# Minibinder contacts on a receiver domain from Roseimicrobium gellanilyticum

A lone tryptophan sits among acidic residues in a helix near the C-terminus of the target, a response regulator receiver domain-containing protein from Roseimicrobium gellanilyticum.

Target sequence: MKLSTEDGFLAPAKGAKQSLASPYGHVRPRSDGPESRVIEEYEASDRQAMLAPPIQIYIVDDEPSVRAAYARLVRSAKMEPRTFCTVEEFLSTNVSDDHACIISDIKMPGSSGLALPGLLEKAGRHVPVIFTTAHDTPETRETAQRAGAAGFFRKPVDGQALLDAIEWALSKPPNHSVAH

The starting design was a 75-residue helical minibinder that the model could not place reliably on the target.

Starting sequence: PPLAELRAFLRRFPERFRHSNPEQVRSHQEFVVERAARRELASSPGRSPEERARWRRAFRRLAERWWRRYVRRRR

Predicted structure:
């Protein structure tokens, strides 16, 4: 079965794979629109063991113990972590922006994490960024607000607060004008 | 109106953070409200500086009300 899914036959009827069931989930929850048929096929054949793909969490922090702790935290909430040591490493890695959130330190070797929202916007990417920092000053907080940060926490970060902030950042407010 | 829809959405804020550290929640709510205000103002270009200031004050009052409600619910 080809990726030429636009010909009305999206996913192969794969009786054999574990890899497949994961990519399609509820990431695109529409009624019976075009891509819903792909989801229905996987739900019928292999989805009993799988749910929608987990929320992707990109952790950008130069301290290994912090990366490990945040990864463990988000994994405990059934989110999928990936870690990066610098802003540059993250930006050079091809990752999905769908159902994703970034947790970034501010002070790191190389570029400051505060550059992330602007660099993402310049690249046409729309991923919410939550900052963490050991140094919470009015100046740093104001800069993060101007950058459009989805959240801002002083280290050490309360784990539940961080998890709740992630879910909040990915929640969309209801908008009547969009519904038409 | 967009502000009413935002109020309805954010009314659930205390429920989502009921088990979190209060200082962390307070720090975070300022960003949630400020981000919402920026998105609202960006969707309505052409507002005067005075109109933008009024909207920001409205969002800050909303944040203050949520914080008081959040503290009350943690009892």
């Amino acid at each position: 079965m080809k990726l030429s899914t636009e010909d009305g036959f999206l996913a192969p009827a794969k009786g054999a794979k574990q890899s497949l069931a994961s990519p399609y989930g509820h990431v695109r929850p529409r009624s019976d629109g075009p891509e819903s048929r792909v989801i229905e096929e996987y739900e019928a054949s292999d989805r009993q063991a799988m749910l929608a793909p987990p929320i992707q969490i990109y952790i950008v922090d130069d301290e290994p113990s912090v990366r490990a702790a945040y990864a463990r935290l988000v994994r405990s909430a059934k989110m999928e972590p990936r870690t990066f040591c610098t802003v540059e490493e993250f930006l050079s890695t091809n990752v999905s922006d769908d159902h994703a959130c970034i947790i970034s330190d501010i002070k790191m070797p190389g570029s400051s994490g505060l550059a992330l929202p602007g660099l993402l916007e310049k690249a046409g990417r729309h991923v919410p960024v939550i900052f963490t920092t050991a140094h919470d000053t009015p100046e740093t907080r104001e800069t993060a607000q101007r950058a459009g940060a989805a959240g801002f926490f002083r280290k050490p970060v309360d784990g539940q607060a961080l998890l709740d902030a992630i879910e909040w950042a990915l929640s969309k407010p209801p908008n009547h004008s969009v519904a038409h | 109106p967009p502000l009413a829809e935002l109020r309805a959405f954010l009314r659930r804020f205390p429920e989502r953070f009921r088990h979190s550290n209060p200082e962390q929640v307070r720090s975070h709510q300022e960003f949630v409200v400020e981000r919402a205000a920026r998105r609202e103002l960006a969707s309505s270009p052409g507002r005067s500086p005075e109109e933008r200031a009024r909207w920001r004050r409205a969002f800050r009052r909303l944040a203050e009300r949520w914080w008081r409600r959040y503290v009350r619910r943690r009892r």

All structures here were predicted, and each mutation's effect came from comparing computed interfaces, not from measurement.

## The binder's helices and first loop

The first variant combined N21A in the binder's first loop with R35K/R38P in helix 2, where no contacts could yet be assigned. N21A/R35K/R38P was predicted to be unfavorable for binding. Its placement remained uncertain. Proline may have disrupted the helix, but the three effects could not be separated.

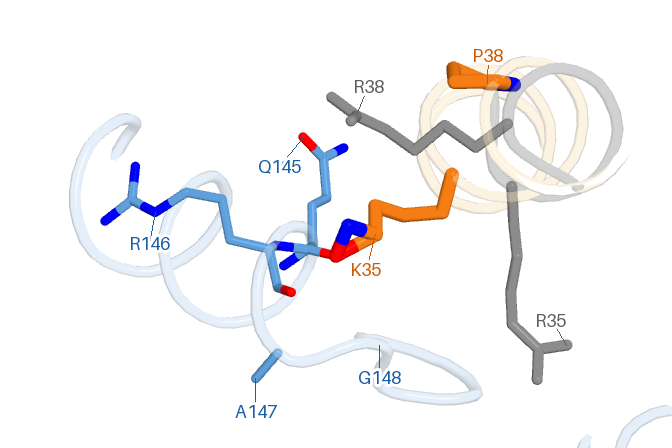
R35K/R38P near target Gln145 and Arg146, with the old binder overlaid on the new pose, old side chains gray, new ones orange and target residues blue. Dashes in these pictures mark polar contacts in a single prediction; the text goes by what most predictions agree on, which may be fewer bonds.

A8R changed a helix 1 alanine, also without assignable contacts. This variant was predicted to bind more avidly than the starting design and became the best design so far. The binder now had a defined pose, although Arg8 made no consistent contact, so any benefit was presumably indirect.

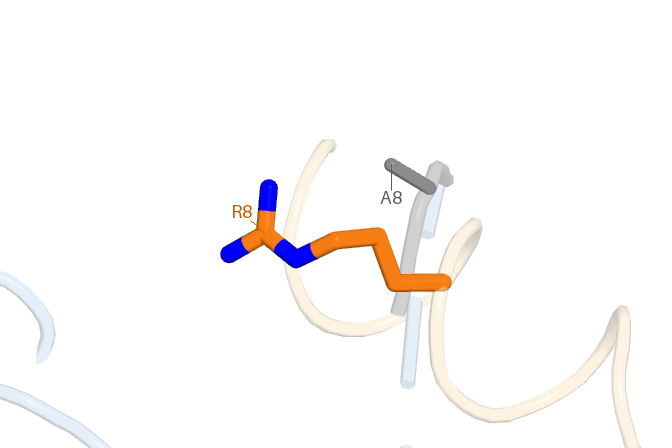
A8R, with the old binder overlaid on the new pose and no target residue near enough to draw.

R65E reversed the charge of a helix 3 arginine that lay against target Leu3. The computed verdict was neutral, and Arg65 stayed. Glu65 had no lasting contact. The binder shifted: its Phe9, Phe13 and Asn21 gained packing on target Ser171, Trp168 and Asp158, respectively, while its Arg35 lost target Ala169. These changes may have offset each other.

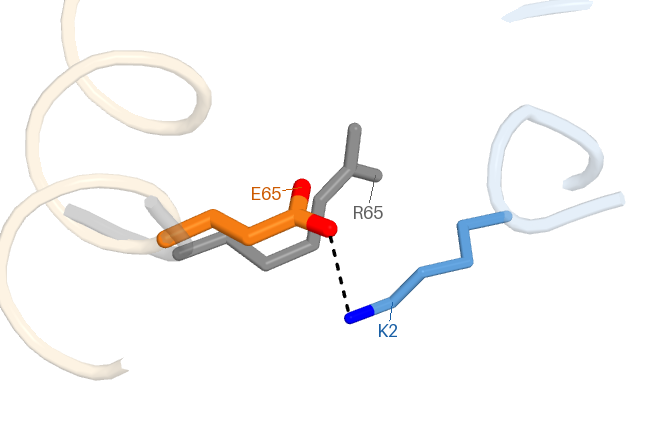
R65E near target Lys2, with the old binder overlaid on the new pose.

F9E replaced a helix 1 ring that rested on target Asp164 and Trp168. With F9E in place, predicted binding was weaker than for the best design so far. The pose became uncertain. Glutamate probably covered the tryptophan poorly and brought negative charge to an already acidic helix.

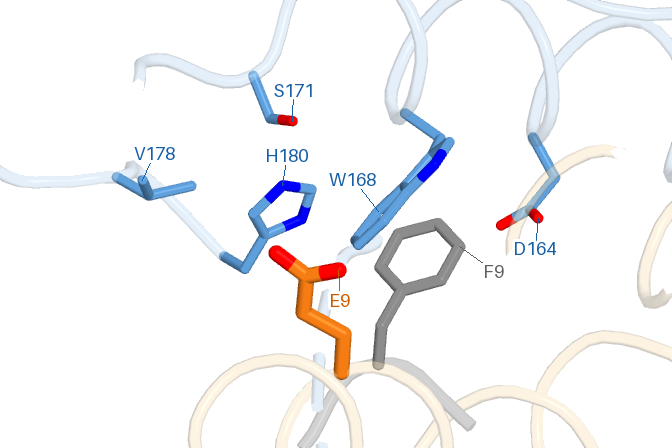
F9E overlaid on the earlier pose, beside target Asp164, Trp168 and Ser171.

R39K altered a helix 2 arginine that hydrogen-bonded to both the side chain and backbone of target Ser171. It was predicted to be neutral for binding and was not kept. Lys39 only grazed the serine, but the shifted binder gained a salt bridge from its Arg12 to target Glu167, which may have compensated.

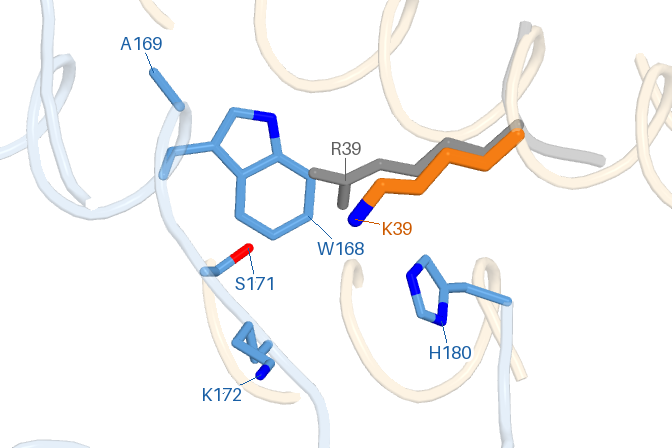
R39K beside target Trp168, Ala169 and Ser171.

## Helix 2 and neighboring helix 3

S27T added a methyl group to a helix 2 serine that hydrogen-bonded to target Arg141 and the backbone of target Phe152. The variant was expected to bind more avidly than the best design so far, and S27T joined A8R.

Thr27 itself only brushed target Arg141 and Phe152 through Arg154. The binder moved, forming salt bridges from its Arg12 and Arg38 to target Glu167 and Glu142, respectively, and a hydrogen bond from its Phe31 backbone to target Gln145. It gave up contacts with target Trp168, Val157 and Ala169. The gain likely came from this repositioning.

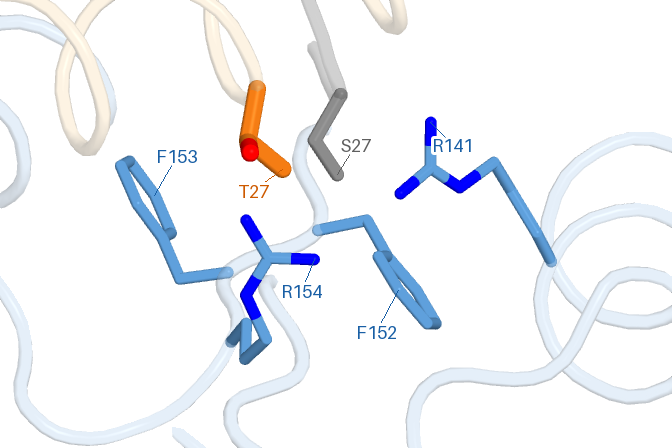
S27T beside target Arg141, Phe152, Phe153 and Arg154.

R38K changed the helix 2 arginine that paired with target Glu142 and lay along target Gln145. The predicted verdict was unfavorable. Lys38 kept the salt bridge but not the packing, and the shift broke the links from binder Arg12 to target Glu167 and binder His28 to target Asp164. Arginine's broad, flat tip apparently offered something beyond charge.

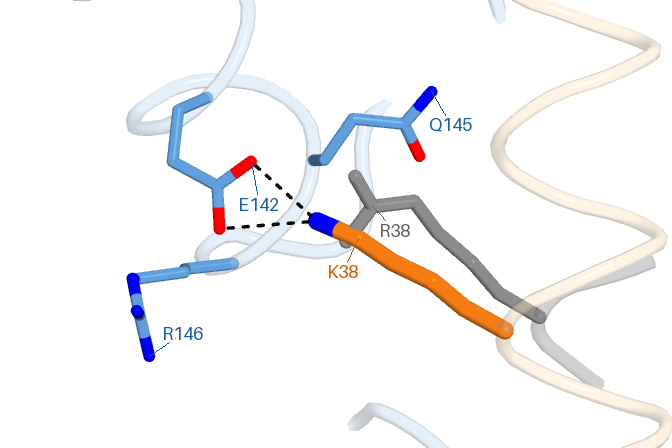
R38K beside target Glu142, Gln145 and Arg146.

R65L put leucine at the helix 3 arginine, which by now had no persistent target contact. With R65L in place, modelled binding was much weaker than for the best design so far. Leu65 formed none either, and binder Arg12 lost its bridges to target Asp164 and Glu167 as the pose moved. Glutamate had been tolerated in an earlier background, so this position may simply prefer a polar residue.

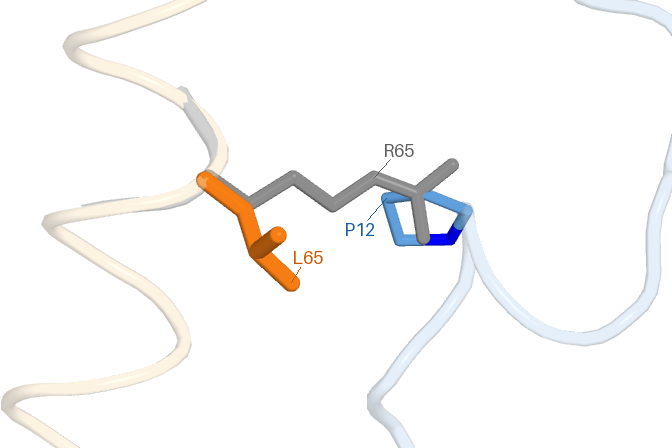
R65L near target Pro12, with the old binder overlaid on the new pose.

E34S shortened a helix 2 glutamate that leaned on target Gln145. It was predicted to be strongly unfavorable for binding. No reliable pose remained. Serine may have been too short to reach the glutamine, and it also supports helices less well.

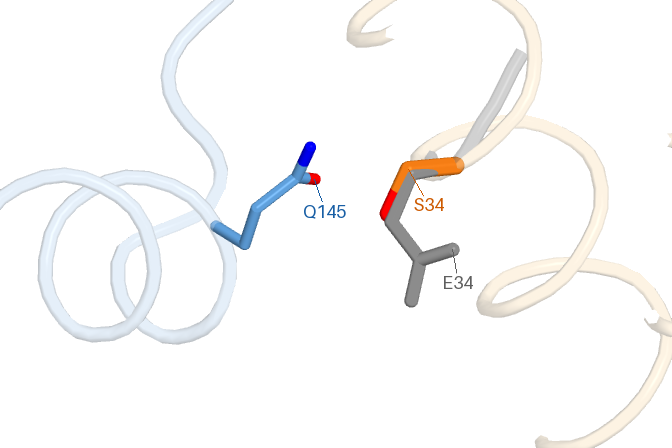
E34S overlaid on the earlier pose, beside target Gln145.

## Helix 1 and its surroundings

R7A trimmed a helix 1 arginine with no regular target contact. The variant was predicted to bind far less avidly than the best design so far. Ala7 just reached target Val38. In the altered pose, binder His28 and Arg35 gained packing on target Asp164 and Ala150, but binder Arg16 lost its packing on Asp164. The Phe31 hydrogen bond and Arg38 salt bridge that came with S27T also disappeared.

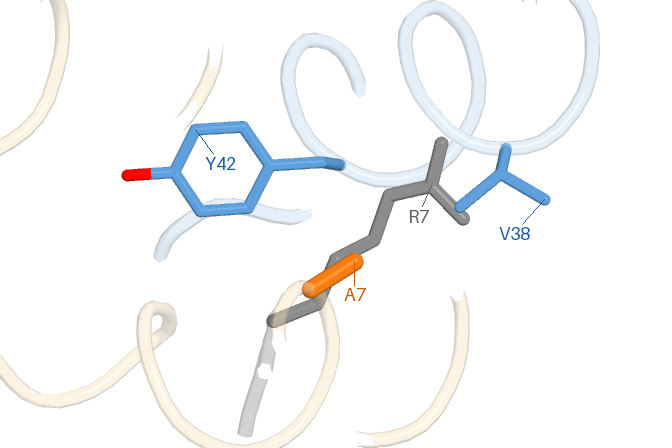
R7A near target Val38 and Tyr42, with the old binder overlaid on the new pose.

R7P placed proline at that same arginine. The computed verdict was strongly unfavorable. Pro7 made no stable contact. Binder Gln24 and Arg39 picked up target Val157 and Pro173, while binder Arg16 lost target Asp164 and the Phe31 hydrogen bond broke again. Since helix-friendly alanine also fared badly, losing arginine seems a likelier cause than helix breaking alone, though no direct contact explained it.

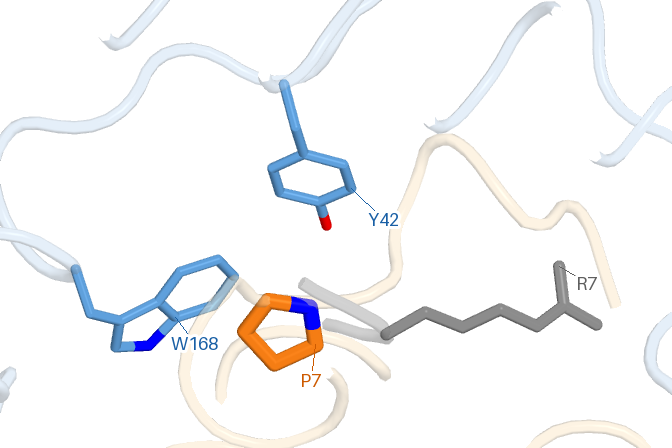
R7P near target Tyr42 and Trp168, with the old binder overlaid on the new pose.

F9R/F17M/V32R replaced three hydrophobic binder residues. Phe9 in helix 1 rested on target Trp168, Phe17 in the loop covered target Gln160, Ala161 and Asp164, and Val32 in helix 2 skimmed Trp168. With all three mutations in place, predicted binding was much stronger than for the best design so far, and they were carried forward.

Arg9 still packed on Trp168 and added hydrogen bonds to its backbone and to target Ser171. Met17 retained Ala161 and Asp164, while Arg32 lay on Trp168 and paired with Asp164. Binder Leu6 and Leu10 also settled onto the tryptophan. Binder Arg16 gained a hydrogen bond to Gln160 but lost its bridge to Asp164, and binder Arg12 lost both its bridges.

Arginine can cover an aromatic ring, as phenylalanine does, while complementing nearby acids, which would fit the contrast with F9E. None of the three mutations was tested alone, however.

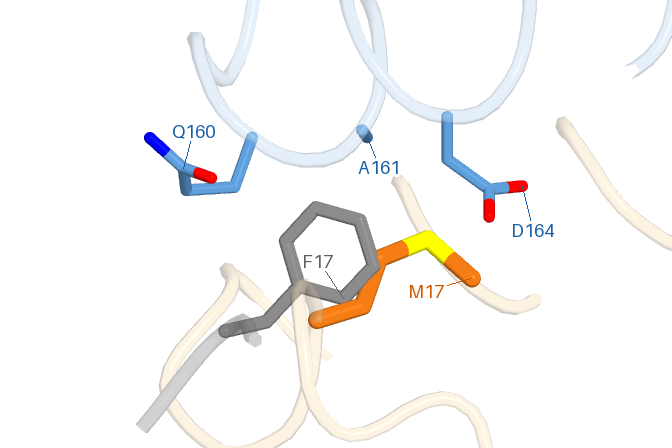
F17M beside target Gln160, Ala161 and Asp164.

## Helix 3 and the first loop

R60V replaced a helix 3 arginine lying against target Met1. It was predicted to be strongly unfavorable for binding. Val60 had no sustained contact, and the shift cost binder Arg35 its hydrogen bond to the backbone of target Ala149. Valine's short reach and poor fit to helices may both have contributed.

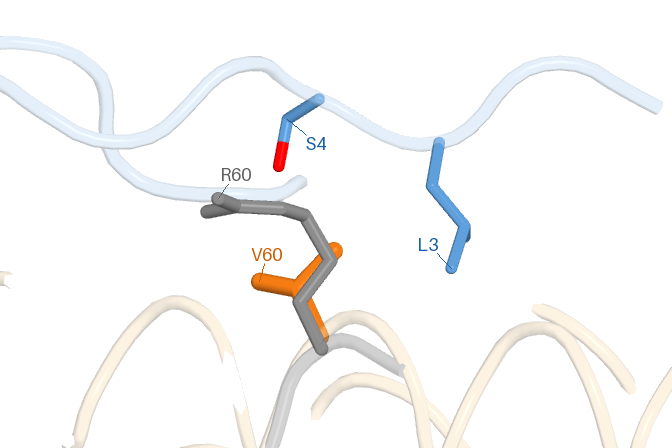
R60V near target Leu3 and Ser4, with the old binder overlaid on the new pose.

R7A/R16L/R61E removed three binder arginines. Arg7 and Arg61, in helices 1 and 3, had no consistent contacts. Arg16 in the loop hydrogen-bonded to target Gln160, packed on it and on target Leu163 and Asp164, and paired with target Glu167. The variant was expected to bind far less avidly than the best design so far. Its placement became unreliable. Leucine could not make Arg16's polar bonds, but R7A alone had already been costly, so the cause remained unresolved.

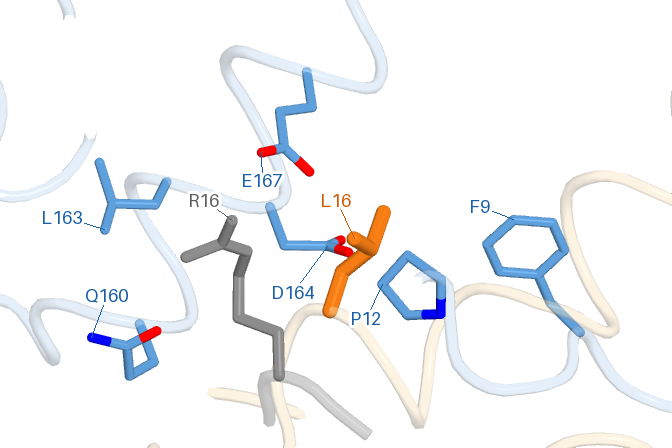
R16L overlaid on the earlier pose, beside target Gln160, Leu163, Asp164 and Glu167.

P14Q/A37V/R61K changed positions in the loop, helix 2 and helix 3, none in steady touch with the target. The predicted verdict was strongly unfavorable. The new residues also lacked contacts. The binder shifted, its Arg16, Met17 and Thr27 gaining interactions with target Asp164, Gln160 and Phe152, respectively. Its Leu6 and Leu10 left target Trp168, and its Arg9 lost the hydrogen bond to that residue's backbone. Uncovering the tryptophan probably outweighed the gains.

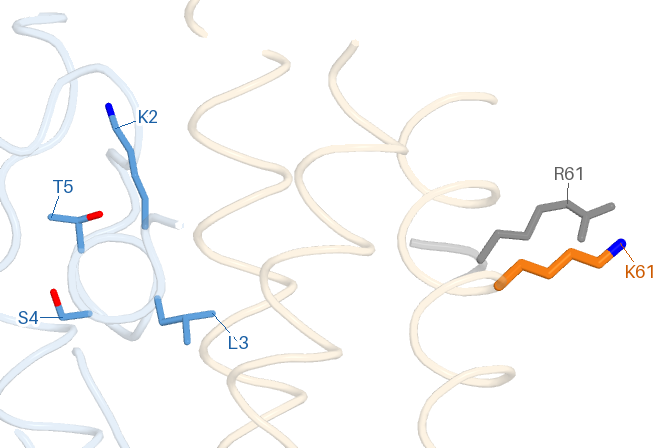
R61K near target Lys2, Leu3, Ser4 and Thr5.

## The interface as a whole

The best design overall carried A8R/F9R/F17M/S27T/V32R. It had a confidently modelled interface and was predicted to bind far better than the start.

Final sequence: PPLAELRRRLRRFPERMRHSNPEQVRTHQEFRVERAARRELASSPGRSPEERARWRRAFRRLAERWWRRYVRRRR

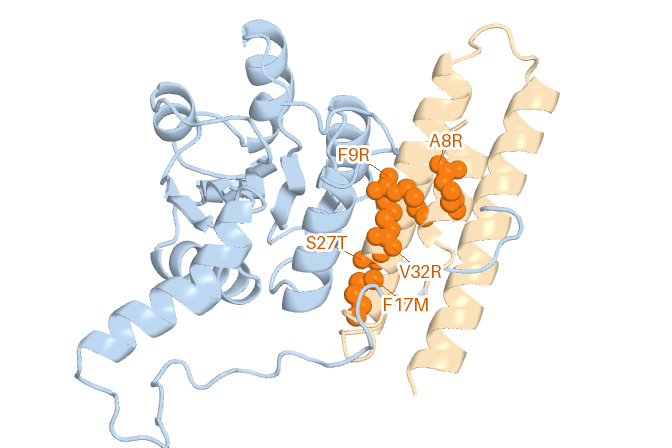
The final complex, with the target pale blue, the binder pale orange and side chains that differ from the start as orange spheres.

The predictions favored surrounding target Trp168 with leucines at binder positions 6 and 10 and arginines at 9 and 32. Positive charge suited the adjacent acids, with binder Arg32 on target Asp164 and binder Arg16 on target Glu167, while binder Met17 covered target Ala161.

Further along, the favored design used polar residues, though none was tested alone. Binder Ser20, Asn21 and Gln24 hydrogen-bonded around target Asp158, binder Glu23 paired with target Arg154, and binder His28 bonded to target Asp164. The aromatic binder Phe31 lay between the target's Arg141–Gln145 helix and Gly151–Phe152 strand. Beside it, the predictions preferred the long side chains of binder Glu34 and Arg38 against target Gln145 and Glu142, and threonine over serine at 27.

They disfavored glutamate at binder position 9, serine at 34, lysine at 38, and the nonpolar replacements tried for binder Arg7, Arg60 and Arg65. A residue without target contacts was not necessarily free to change, since several such mutations shifted the whole modelled pose.